# Mutating an antibody Fv against a Mesorhizobium KTSC domain-containing protein

Target, the KTSC domain-containing protein: MPVQKAAALEPERYTVYCADDRIEVSFWDIEQMKVRAGSNVCQFQSYTSYSNALNFAQKNFGGEGATCSC

Starting Fv: VH: QVQLVESGGGVVQPGRSLRLSCAASGFTISDYNMHWVRQTPDRGLEWVAIILYSGGTPFYADSVKGRFTISRDNYKNTLYLQMNSLRAEDTAVYFCARLVVWKTSDDDPEYWGQGTLVTVSS VL: DIQMTQSPSTLSASVGDRVTITCRASQSISSYLAWYQQKPGKAPKLLIYKASNLDTGVPSRFSGSGSGTEFTLTISGLQPDDFVTYYCLQDKNLFTFGQGTKVEIK

This is the structural model for those sequences.
């Protein structure tokens, strides 16, 4: 019963996006993010927890609000 | 014409269960994110749950996780809130709502029902 | 968990006054804040979305500002129908209402 199978059954609910040239963490899917932030949206990584998604954004991009590009 | 009508509220004892219904007309409920929000005089408005148009696992406020379940019946165009293990602090008026908390246009306005009262009292 | 602190809880004012209601978030919510009005016995009504955008049909005396952690609702020239309760709502991550501000006639 590997941890990866149990973890894979929990949905990844939080995604790190580049939305309108800024890093944003959200539980909205990409189609809702395009309505929310405009059509220039791409995604990087998803997590089961908000805090882990924020940590990824911090370590890799300098956090939410950091500039990015799709 | 869009309308949301809640029903199923009433007086129940702590530890019991109750199911609220929200009948939607004028739009297809499965096309929208749908919410439950509750209100008491002393705590004001409190968001309870969301079910997403895309499906997937709903989200809940921490105060109701594990006890409440939001669901919908697309054939009946009806949203539900199953409330188990009710507590006194769950006493509130419960609203169903089609919230549009951020939008880029006026095409999808926000709608609320008029609420249904749930009283949890021994 | 994003917490919202709304102030004041109660505000006394006269018709024609300019009033300001404030919400503070426990962490940055960018501009993902809405303002609601609620009359007694009615469901809440959206006034402002994404911090500063008036919803359709909302009078121009209502305005919103702020980003990050500090947000304000301003009502310029209070009208009799404005002496009701106001709530902010963050929608950055899940949904959290402020505690509400009751605007009362002085």
């Amino acid at each position: 019963m590997p941890v990866q199978k149990a973890a894979a059954l929990e949905p990844e609910r939080y995604t790190v996006y580049c939305a309108d040239d800024r890093i944003e963490v959200s539980f909205w899917d990409i189609e809702q993010m395009k309505v929310r932030a405009g059509s220039n949206v791409c995604q990087f990584q998803s997590y089961t927890s908000y805090s882990n998604a924020l940590n990824f954004a911090q370590k890799n991009f300098g956090g939410e609000g950091a500039t990015c590009s799709c | 014409q869009v309308q949301l009508v809640e029903s199923g509220g009433g007086v129940v004892q702590p530890g019991r269960s109750l199911r609220l219904s929200c009948a939607a007309s004028g739009f297809t409920i499965s096309d929208y994110n749908m919410h439950w929000v509750r209100q008491t005089p002393d705590r004001g408005l409190e968001w309870v749950a969301i079910i997403l148009y895309s499906g997937g696992t709903p989200f809940y406020a921490d105060s109701v996780k594990g006890r409440f379940t939001i669901s919908r019946d697309n054939y009946k165009n009806t949203l539900y809130l199953q409330m188990n293990s009710l507590r006194a602090e769950d006493t509130a008026v419960y609203f169903c709502a089609r919230l549009v908390v951020w939008k880029t246009s006026d095409d999808d306005p926000e709608y609320w029902g008029q609420g249904t009262l749930v009283t949890v009292s021994s | 968990d994003i917490q919202m602190t709304q102030s004041p809880s109660t505000l006394s004012a006269s018709v024609g006054d300019r009033v300001t209601i404030t919400c503070r978030a426990s962490q940055s919510i960018s501009s993902y804040l809405a303002w609601y009005q609620q009359k007694p016995g009615k469901a809440p009504k959206l006034l402002i979305y994404k911090a500063s955008n008036l919803d359709t049909g909302v009078p121009s005396r209502f305005s919103g500002s702020g980003s990050g952690t500090e947000f304000t609702l301003t009502i310029s020239g209070l009208q009799p129908d404005d002496f009701v309760t106001y709530y902010c709502l963050q929608d950055k991550n899940l949904f959290t209402f402020g505690q509400g501000t009751k605007v009362e006639i002085k």

Numbering is sequential along each chain. Binder residues carry a VH or VL label, and unlabelled residues belong to the target.

The site included a loop bearing Phe27 and Trp28, helical residues Gln32, Val35, Arg36, Ala37 and Tyr50, and strand residues Arg13 and Glu24. The structures were models, and each gain or loss of binding was computed rather than measured. Each mutant was compared with the parent sequence, meaning the best design up to that point.

## 1. VL Asn93His

VL Asn93, in CDR-L3, rested against Tyr50. The mutation likely favored complex formation and was carried forward.

The histidine kept Tyr50 and also reached Tyr14, suggesting that a larger, flat side chain suited these aromatics. Elsewhere, Arg36 gained a backbone hydrogen bond from VL Lys92 but lost its packing with VH Trp102.

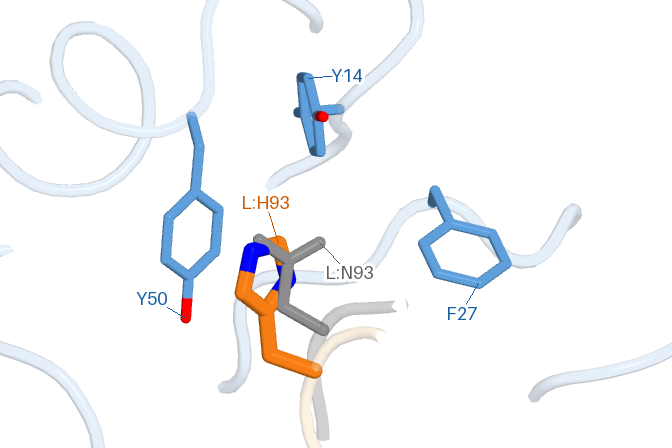
VL Asn93His beside Tyr14, Phe27 and Tyr50, with the old side chain gray, the new one orange and target residues blue. These views use one predicted model apiece and draw its polar contacts as dashes; only those that persist from model to model count as bonds in the text.

## 2. VH Trp102Gln + VH Lys103Leu + VL Ser30Tyr

In CDR-H3, VH Trp102 lay against Val35 and VH Lys103 grazed it, while VL Ser30 in CDR-L1 had no stable partner. With these mutations, contact with the target was expected to strengthen, and the mutant became the parent sequence.

VH Gln102 settled on Trp28, and VH Leu103 remained peripheral. VL Tyr30 reached Arg22 and Gly65, hydrogen bonding to the latter's backbone, and VL Lys50 engaged Val35 and Arg36. The wider VL footprint may have helped, but no mutation was tested alone.

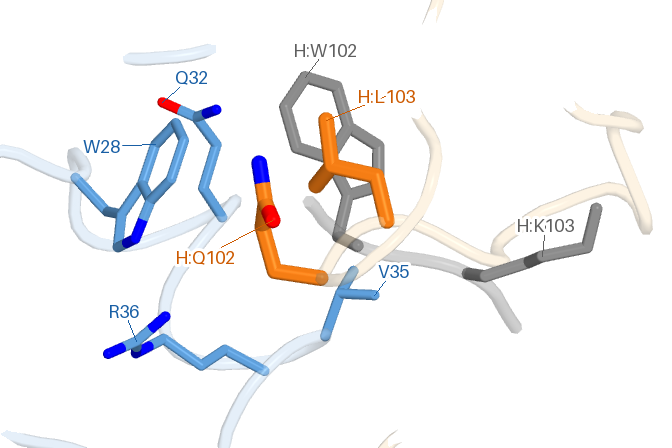
VH Trp102Gln + VH Lys103Leu with Trp28, Gln32, Val35 and Arg36.

## 3. VL Tyr32Arg

VL Tyr32, in CDR-L1, hydrogen bonded to Glu24 and lay across Glu24 and Arg36. The prediction for this mutation was a large setback.

The arginine still touched Arg36, but brought positive charge close to it and gave up the Glu24 contacts. A neutral aromatic ring probably accommodated these oppositely charged target residues better.

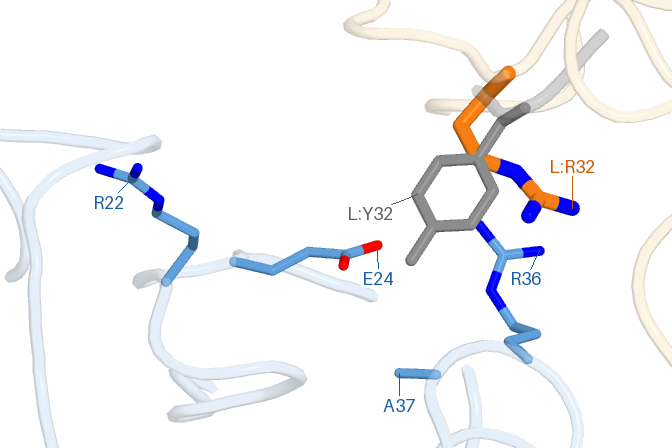
VL Tyr32Arg with Arg22, Glu24, Arg36 and Ala37.

## 4. VH Leu52Lys + VL Tyr30Gly + VL His93Asp

VH Leu52 in CDR-H2 touched Phe27, VL Tyr30 held Arg22 and Gly65, and VL His93 leaned on Tyr50. This combination likely disfavored complex formation by a wide margin.

The lysine hydrogen bonded to the Phe27 backbone, but the glycine made no lasting contact and the aspartate only brushed Tyr50. Losing packing in several places plausibly outweighed the new bond.

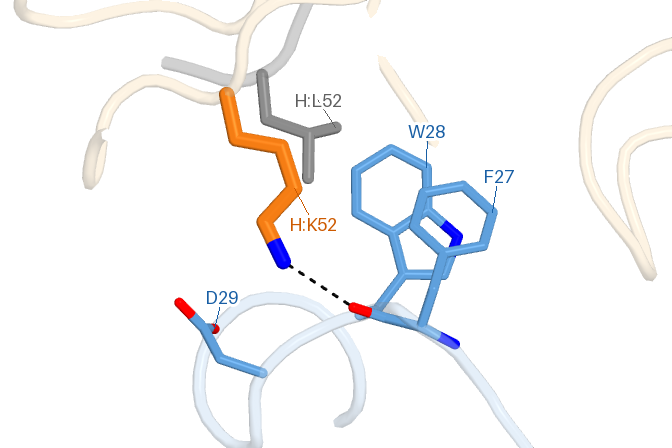
VH Leu52Lys with Phe27, Trp28 and Asp29.

## 5. VH Tyr53Asp + VH Gly55Phe + VL Tyr32Lys

In CDR-H2, VH Tyr53 hydrogen bonded to Asp29 and touched Gln32, while VH Gly55 was free. VL Tyr32 spanned Glu24 and Arg36. With these changes, contact was predicted to weaken greatly.

The Fv shifted on the target. VH Asp53 hydrogen bonded to Gln32, and VH Phe55 made only glancing contact. VL Lys32 formed a salt bridge with Glu24 but sat near Arg36, so repulsion may have offset that attraction.

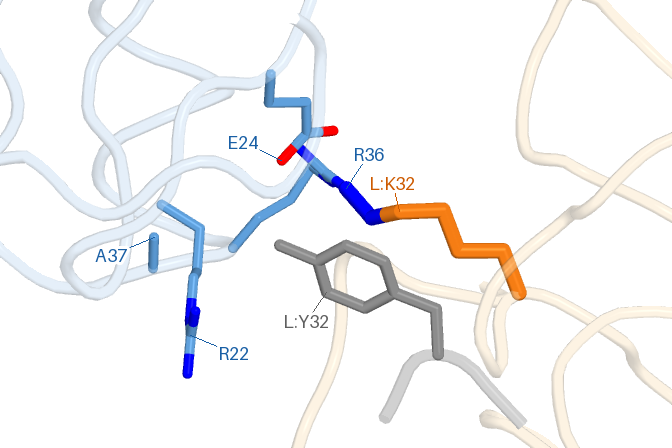
VL Tyr32Lys with Arg22, Glu24, Arg36 and Ala37.

## 6. VH Ile50Pro

VH Ile50, in CDR-H2, packed against Trp28. Proline here likely disfavored complex formation.

It no longer held Trp28, and VH residues 57 to 59 lost contacts with Arg13, although VH Pro58 picked up Tyr14 and Phe27. Proline's shorter reach and constrained backbone could account for both effects.

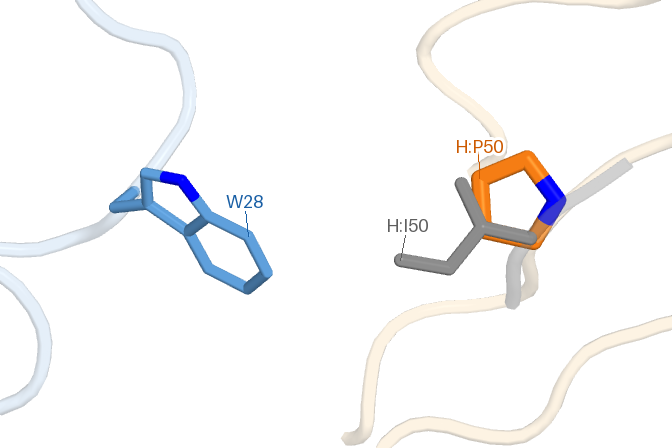
VH Ile50Pro with Trp28.

## 7. VH Leu52Phe + VL Tyr32Asp + VL Phe95Pro

VH Leu52 contacted Phe27, VL Tyr32 held Glu24 and Arg36, and VL Phe95 in CDR-L3 covered Phe27 and Trp28. The computed verdict was a major setback.

No reliable binding arrangement emerged, so new contacts could not explain the result. Removing aromatic rings from both VL positions was a plausible cause.

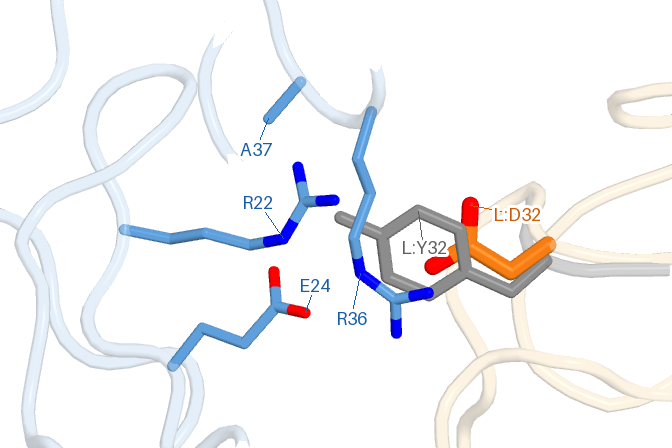
VL Tyr32Asp overlaid on the parent's pose, with Arg22, Glu24, Arg36 and Ala37.

## 8. VL Tyr32Gln

VL Tyr32 supplied a hydrogen bond to Glu24 and a packing surface for Glu24 and Arg36. With glutamine there, contact was expected to weaken sharply.

The glutamine scarcely reached Glu24, and nearby VL Tyr30 lost its Arg22 packing and Gly65 hydrogen bond. Because glutamine is neutral, repulsion could not be the whole story at this position. The ring itself appeared to matter.

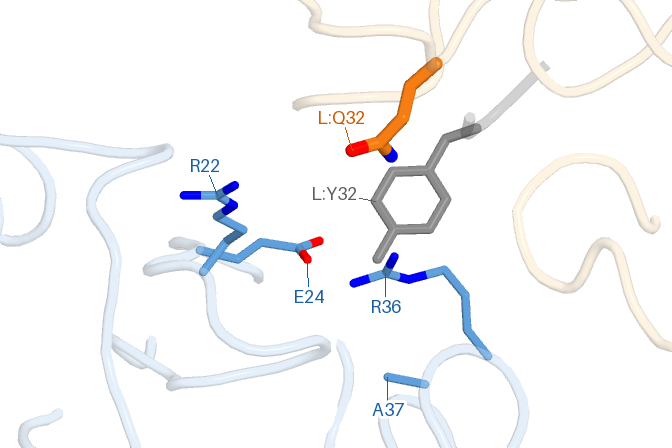
VL Tyr32Gln with Arg22, Glu24, Arg36 and Ala37.

## 9. VH Phe59Met + VL Tyr30Trp + VL Phe95Met

VH Phe59 in CDR-H2 lay against Arg13, Tyr14 and Phe27. VL Tyr30 touched Arg22 and Gly65, and VL Phe95 touched Phe27 and Trp28. The prediction for the set was a setback.

VH Met59 kept the same partners. VL Trp30 spread onto Glu24 and Glu64 but lost the Gly65 hydrogen bond, and VL Met95 let go of Phe27. The added surface apparently did not repay those losses.

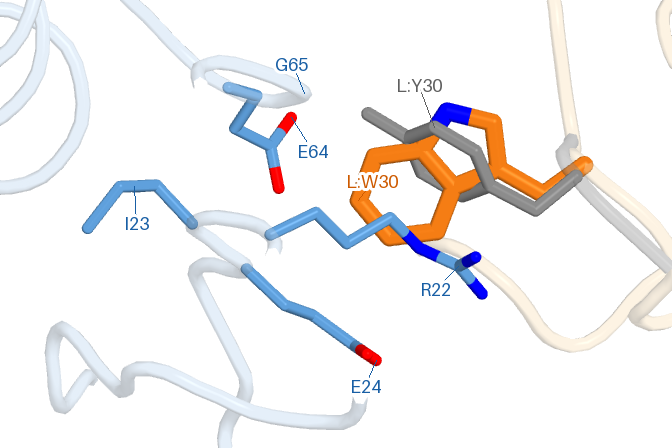
VL Tyr30Trp with Arg22, Ile23, Glu24, Glu64 and Gly65.

## 10. VH Tyr53Met + VL Lys92Trp + VL His93Phe

VH Tyr53 contacted Asp29 and Gln32. In CDR-L3, VL Lys92 made a salt bridge with Glu64 and a backbone hydrogen bond to Arg36, while VL His93 touched Tyr50. These mutations likely disfavored complex formation severely.

The Fv could not be placed with confidence. Replacing a charge-paired lysine with a bulky indole may have contributed, but there were no dependable contacts to confirm it.

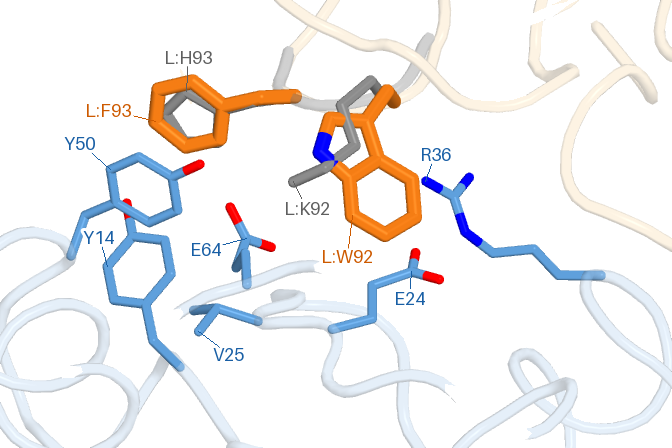
VL Lys92Trp + VL His93Phe overlaid on the parent's pose, with Tyr14, Arg36, Tyr50 and Glu64.

## 11. VH Gly55Thr

VH Gly55 had no consistent contact. With threonine there, binding was expected to stay about the same, and the parent sequence was retained.

The threonine just reached Glu10. Neighboring VH residues gained Glu12 and lost contacts with Arg13 and Asp29, suggesting that this edge could rearrange at little cost.

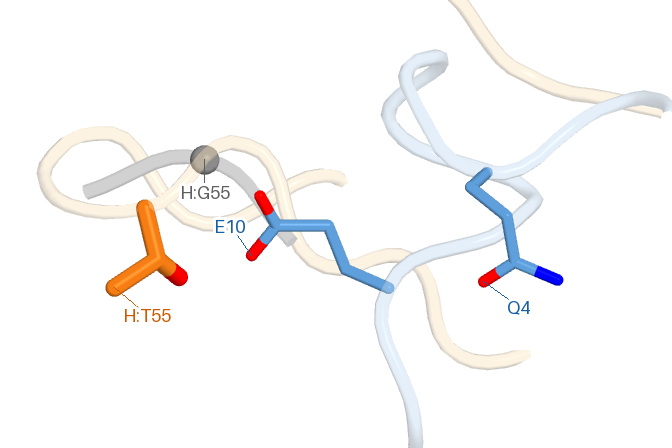
VH Gly55Thr with Gln4 and Glu10.

## 12. VH Phe59Leu + VH Thr104Ile + VL Lys50Arg

VH Phe59 touched Arg13, Tyr14 and Phe27, and VH Thr104 in CDR-H3 grazed Val35. VL Lys50, in CDR-L2, lay along Arg36 and hydrogen bonded to the Val35 and Arg36 backbone. The modelled result was a setback.

VH Leu59 lost Tyr14, VH Ile104 added little, and VL Arg50 only skimmed the helix. Arginine preserved the charge but not the hydrogen bonds, so geometry may have mattered, though its share was not isolated.

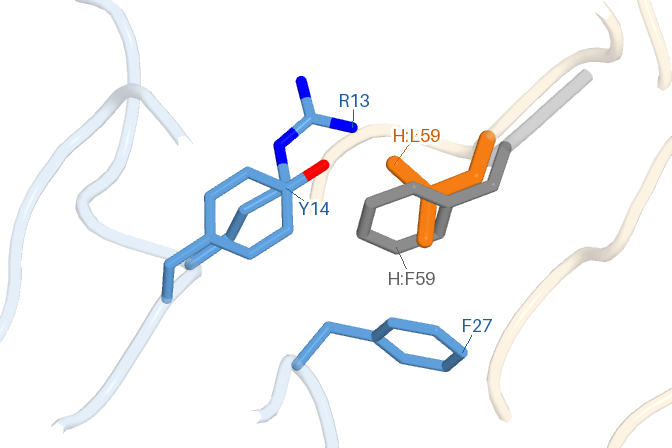
VH Phe59Leu with Arg13, Tyr14 and Phe27.

## 13. VH Gly55Asp + VH Leu103Lys + VL His93Asn

VH Gly55 was unengaged, VH Leu103 brushed Gln32 and Val35, and VL His93 rested on Tyr50. This set, which restored two starting residues, likely disfavored complex formation strongly.

VH Asp55 gained a salt bridge with Arg13, while the restored residues still reached Val35 and Tyr50. Contacts with Asp29 and Gly65 were lost elsewhere. Undoing mutant 1 probably contributed, but the contacts did not explain so large a drop.

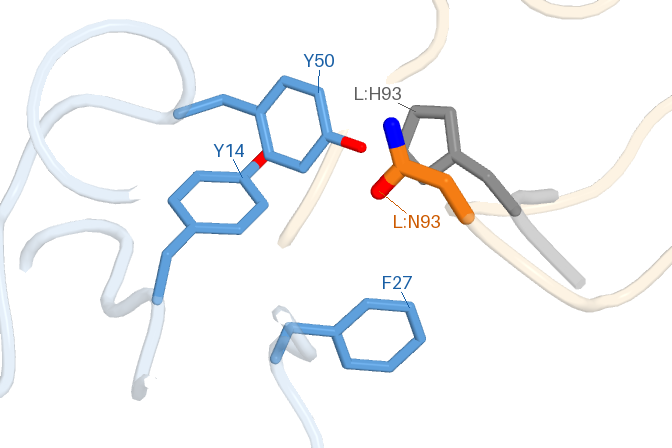
VL His93Asn with Tyr14, Phe27 and Tyr50.

## 14. VH Tyr53Leu + VL Ser31Arg + VL Tyr32Trp

VH Tyr53 engaged Asp29 and Gln32, VL Ser31 in CDR-L1 had no regular partner, and VL Tyr32 spanned Glu24 and Arg36. With these mutations, contact was predicted to strengthen, and the mutant became the parent sequence.

VL Trp32 kept the Glu24 hydrogen bond and the existing packing, and extended to Ala37. VL Arg31 formed a salt bridge with Asp20, and VL Tyr30 switched its hydrogen bond from Gly65 to Asp20. VH Leu53 merely grazed Gln32. Like tyrosine, tryptophan offers both a ring and a hydrogen bond donor, which probably suited this spot, though the gain belonged to the whole set.

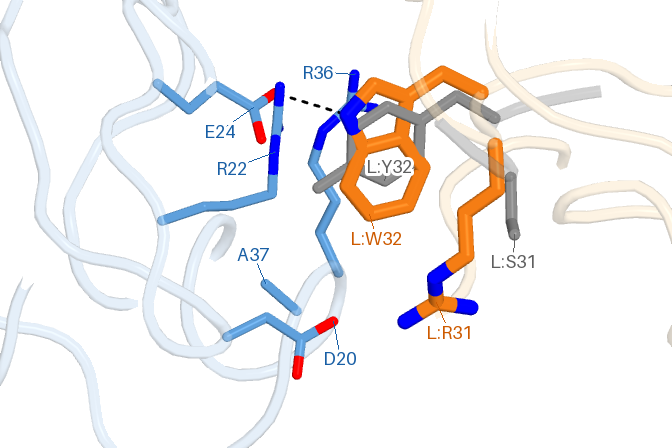
VL Ser31Arg + VL Tyr32Trp with Asp20, Arg22, Glu24, Arg36 and Ala37.

## 15. VH Thr57Asn + VH Phe59Asn + VH Thr104Leu

VH Thr57 in CDR-H2 brushed Pro11, VH Phe59 packed against Tyr14 and Phe27, and VH Thr104 skimmed Val35. Overall, the prediction was a setback.

VH Asn57 met Glu12, VH Leu104 settled on Val35, and VH Asn59 hydrogen bonded to Tyr14 while keeping Phe27. These contacts offered no clear explanation, although a small polar amide may have been a poor substitute for a ring among aromatics.

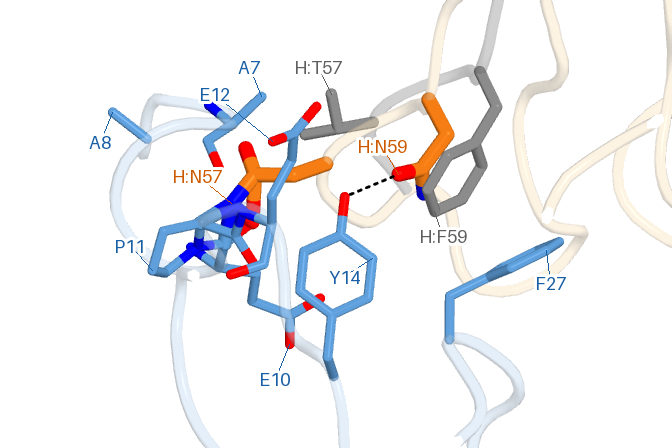
VH Thr57Asn + VH Phe59Asn with Pro11, Glu12, Tyr14 and Phe27.

## 16. VH Asn33Trp + VL Tyr30Thr + VL Trp32Asp

VH Asn33 in CDR-H1 touched Trp28, VL Tyr30 held Asp20 and Arg22, and VL Trp32 covered Glu24, Arg36 and Ala37. The combination likely disfavored complex formation heavily.

The Fv moved, with VH Trp33 against Trp28, Gln32 and Val35, and VL Thr30 against Glu64. VL Asp32 paired with Arg36 but approached the negative Glu24. This mirrored mutant 5, suggesting that either charge at this position met an unfavorable neighbor.

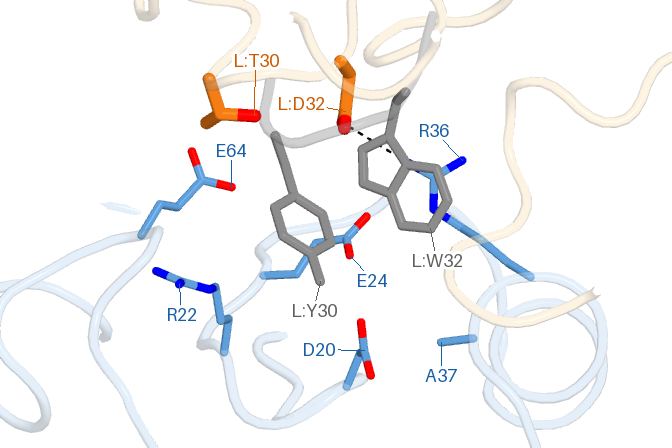
VL Tyr30Thr + VL Trp32Asp with Asp20, Arg22, Glu24, Arg36, Ala37 and Glu64.

## 17. VL His93Arg

VL His93 lay against Tyr14 and Tyr50. With arginine there, contact was expected to persist roughly unchanged, and the parent sequence stayed.

The arginine kept only Tyr50, suggesting that reaching Tyr14 from this position was not essential.

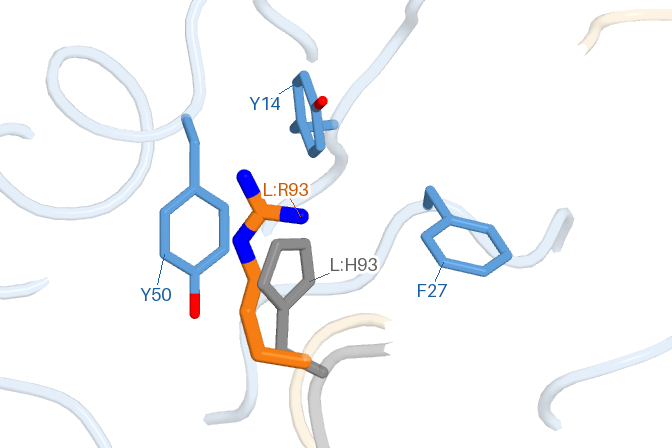
VL His93Arg with Tyr14, Phe27 and Tyr50.

## What this target wants from a binder

The best design was mutant 14: VH: QVQLVESGGGVVQPGRSLRLSCAASGFTISDYNMHWVRQTPDRGLEWVAIILLSGGTPFYADSVKGRFTISRDNYKNTLYLQMNSLRAEDTAVYFCARLVVQLTSDDDPEYWGQGTLVTVSS VL: DIQMTQSPSTLSASVGDRVTITCRASQSIYRWLAWYQQKPGKAPKLLIYKASNLDTGVPSRFSGSGSGTEFTLTISGLQPDDFVTYYCLQDKHLFTFGQGTKVEIK

It carried VH Tyr53Leu + VH Trp102Gln + VH Lys103Leu + VL Ser30Tyr + VL Ser31Arg + VL Tyr32Trp + VL Asn93His. It was predicted to be far better than the starting Fv, with a confidently modelled interface.

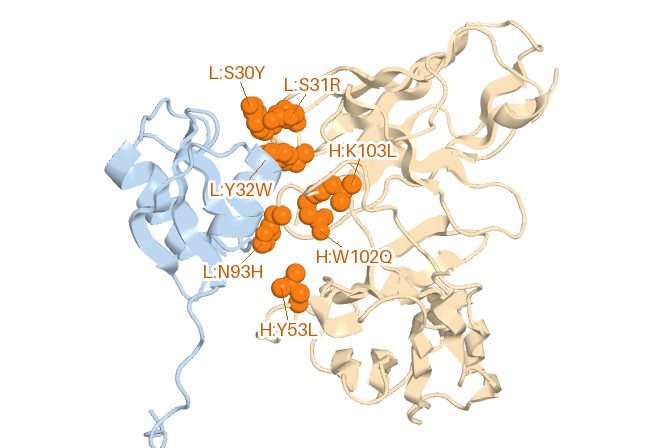
The final complex, with the target pale blue, the binder pale orange and side chains that differ from the start as orange spheres.

The predictions most clearly favored an aromatic hydrogen bond donor at VL 32, lying across Glu24 and Arg36. Around it, they favored designs with VL Tyr30 and VL Arg31 facing Asp20, although neither was tested alone. The best model also retained VL Lys50 and VL Asp91 on Arg36, and VL Lys92 paired with Glu64. At VL 93, beside Tyr50, histidine was preferred to asparagine, and arginine did about as well as histidine.

The target's aromatic patch appeared to want mostly hydrophobic partners: VH Ile50 and VH Leu52 on Trp28, VL Leu94 on Phe27, VL Phe95 on both, and VH Phe59 on Tyr14 and Phe27. VH Asn33 and VH Gln102 completed the packing around Trp28.

The predictions argued against charged or flexible polar residues at VL 32 and proline at VH 50. Less directly, through combined mutations, they discouraged replacing VL Tyr30, the interface phenylalanines or the VL lysines at 50 and 92. New salt bridges did not rescue mutants that gave up aromatic packing.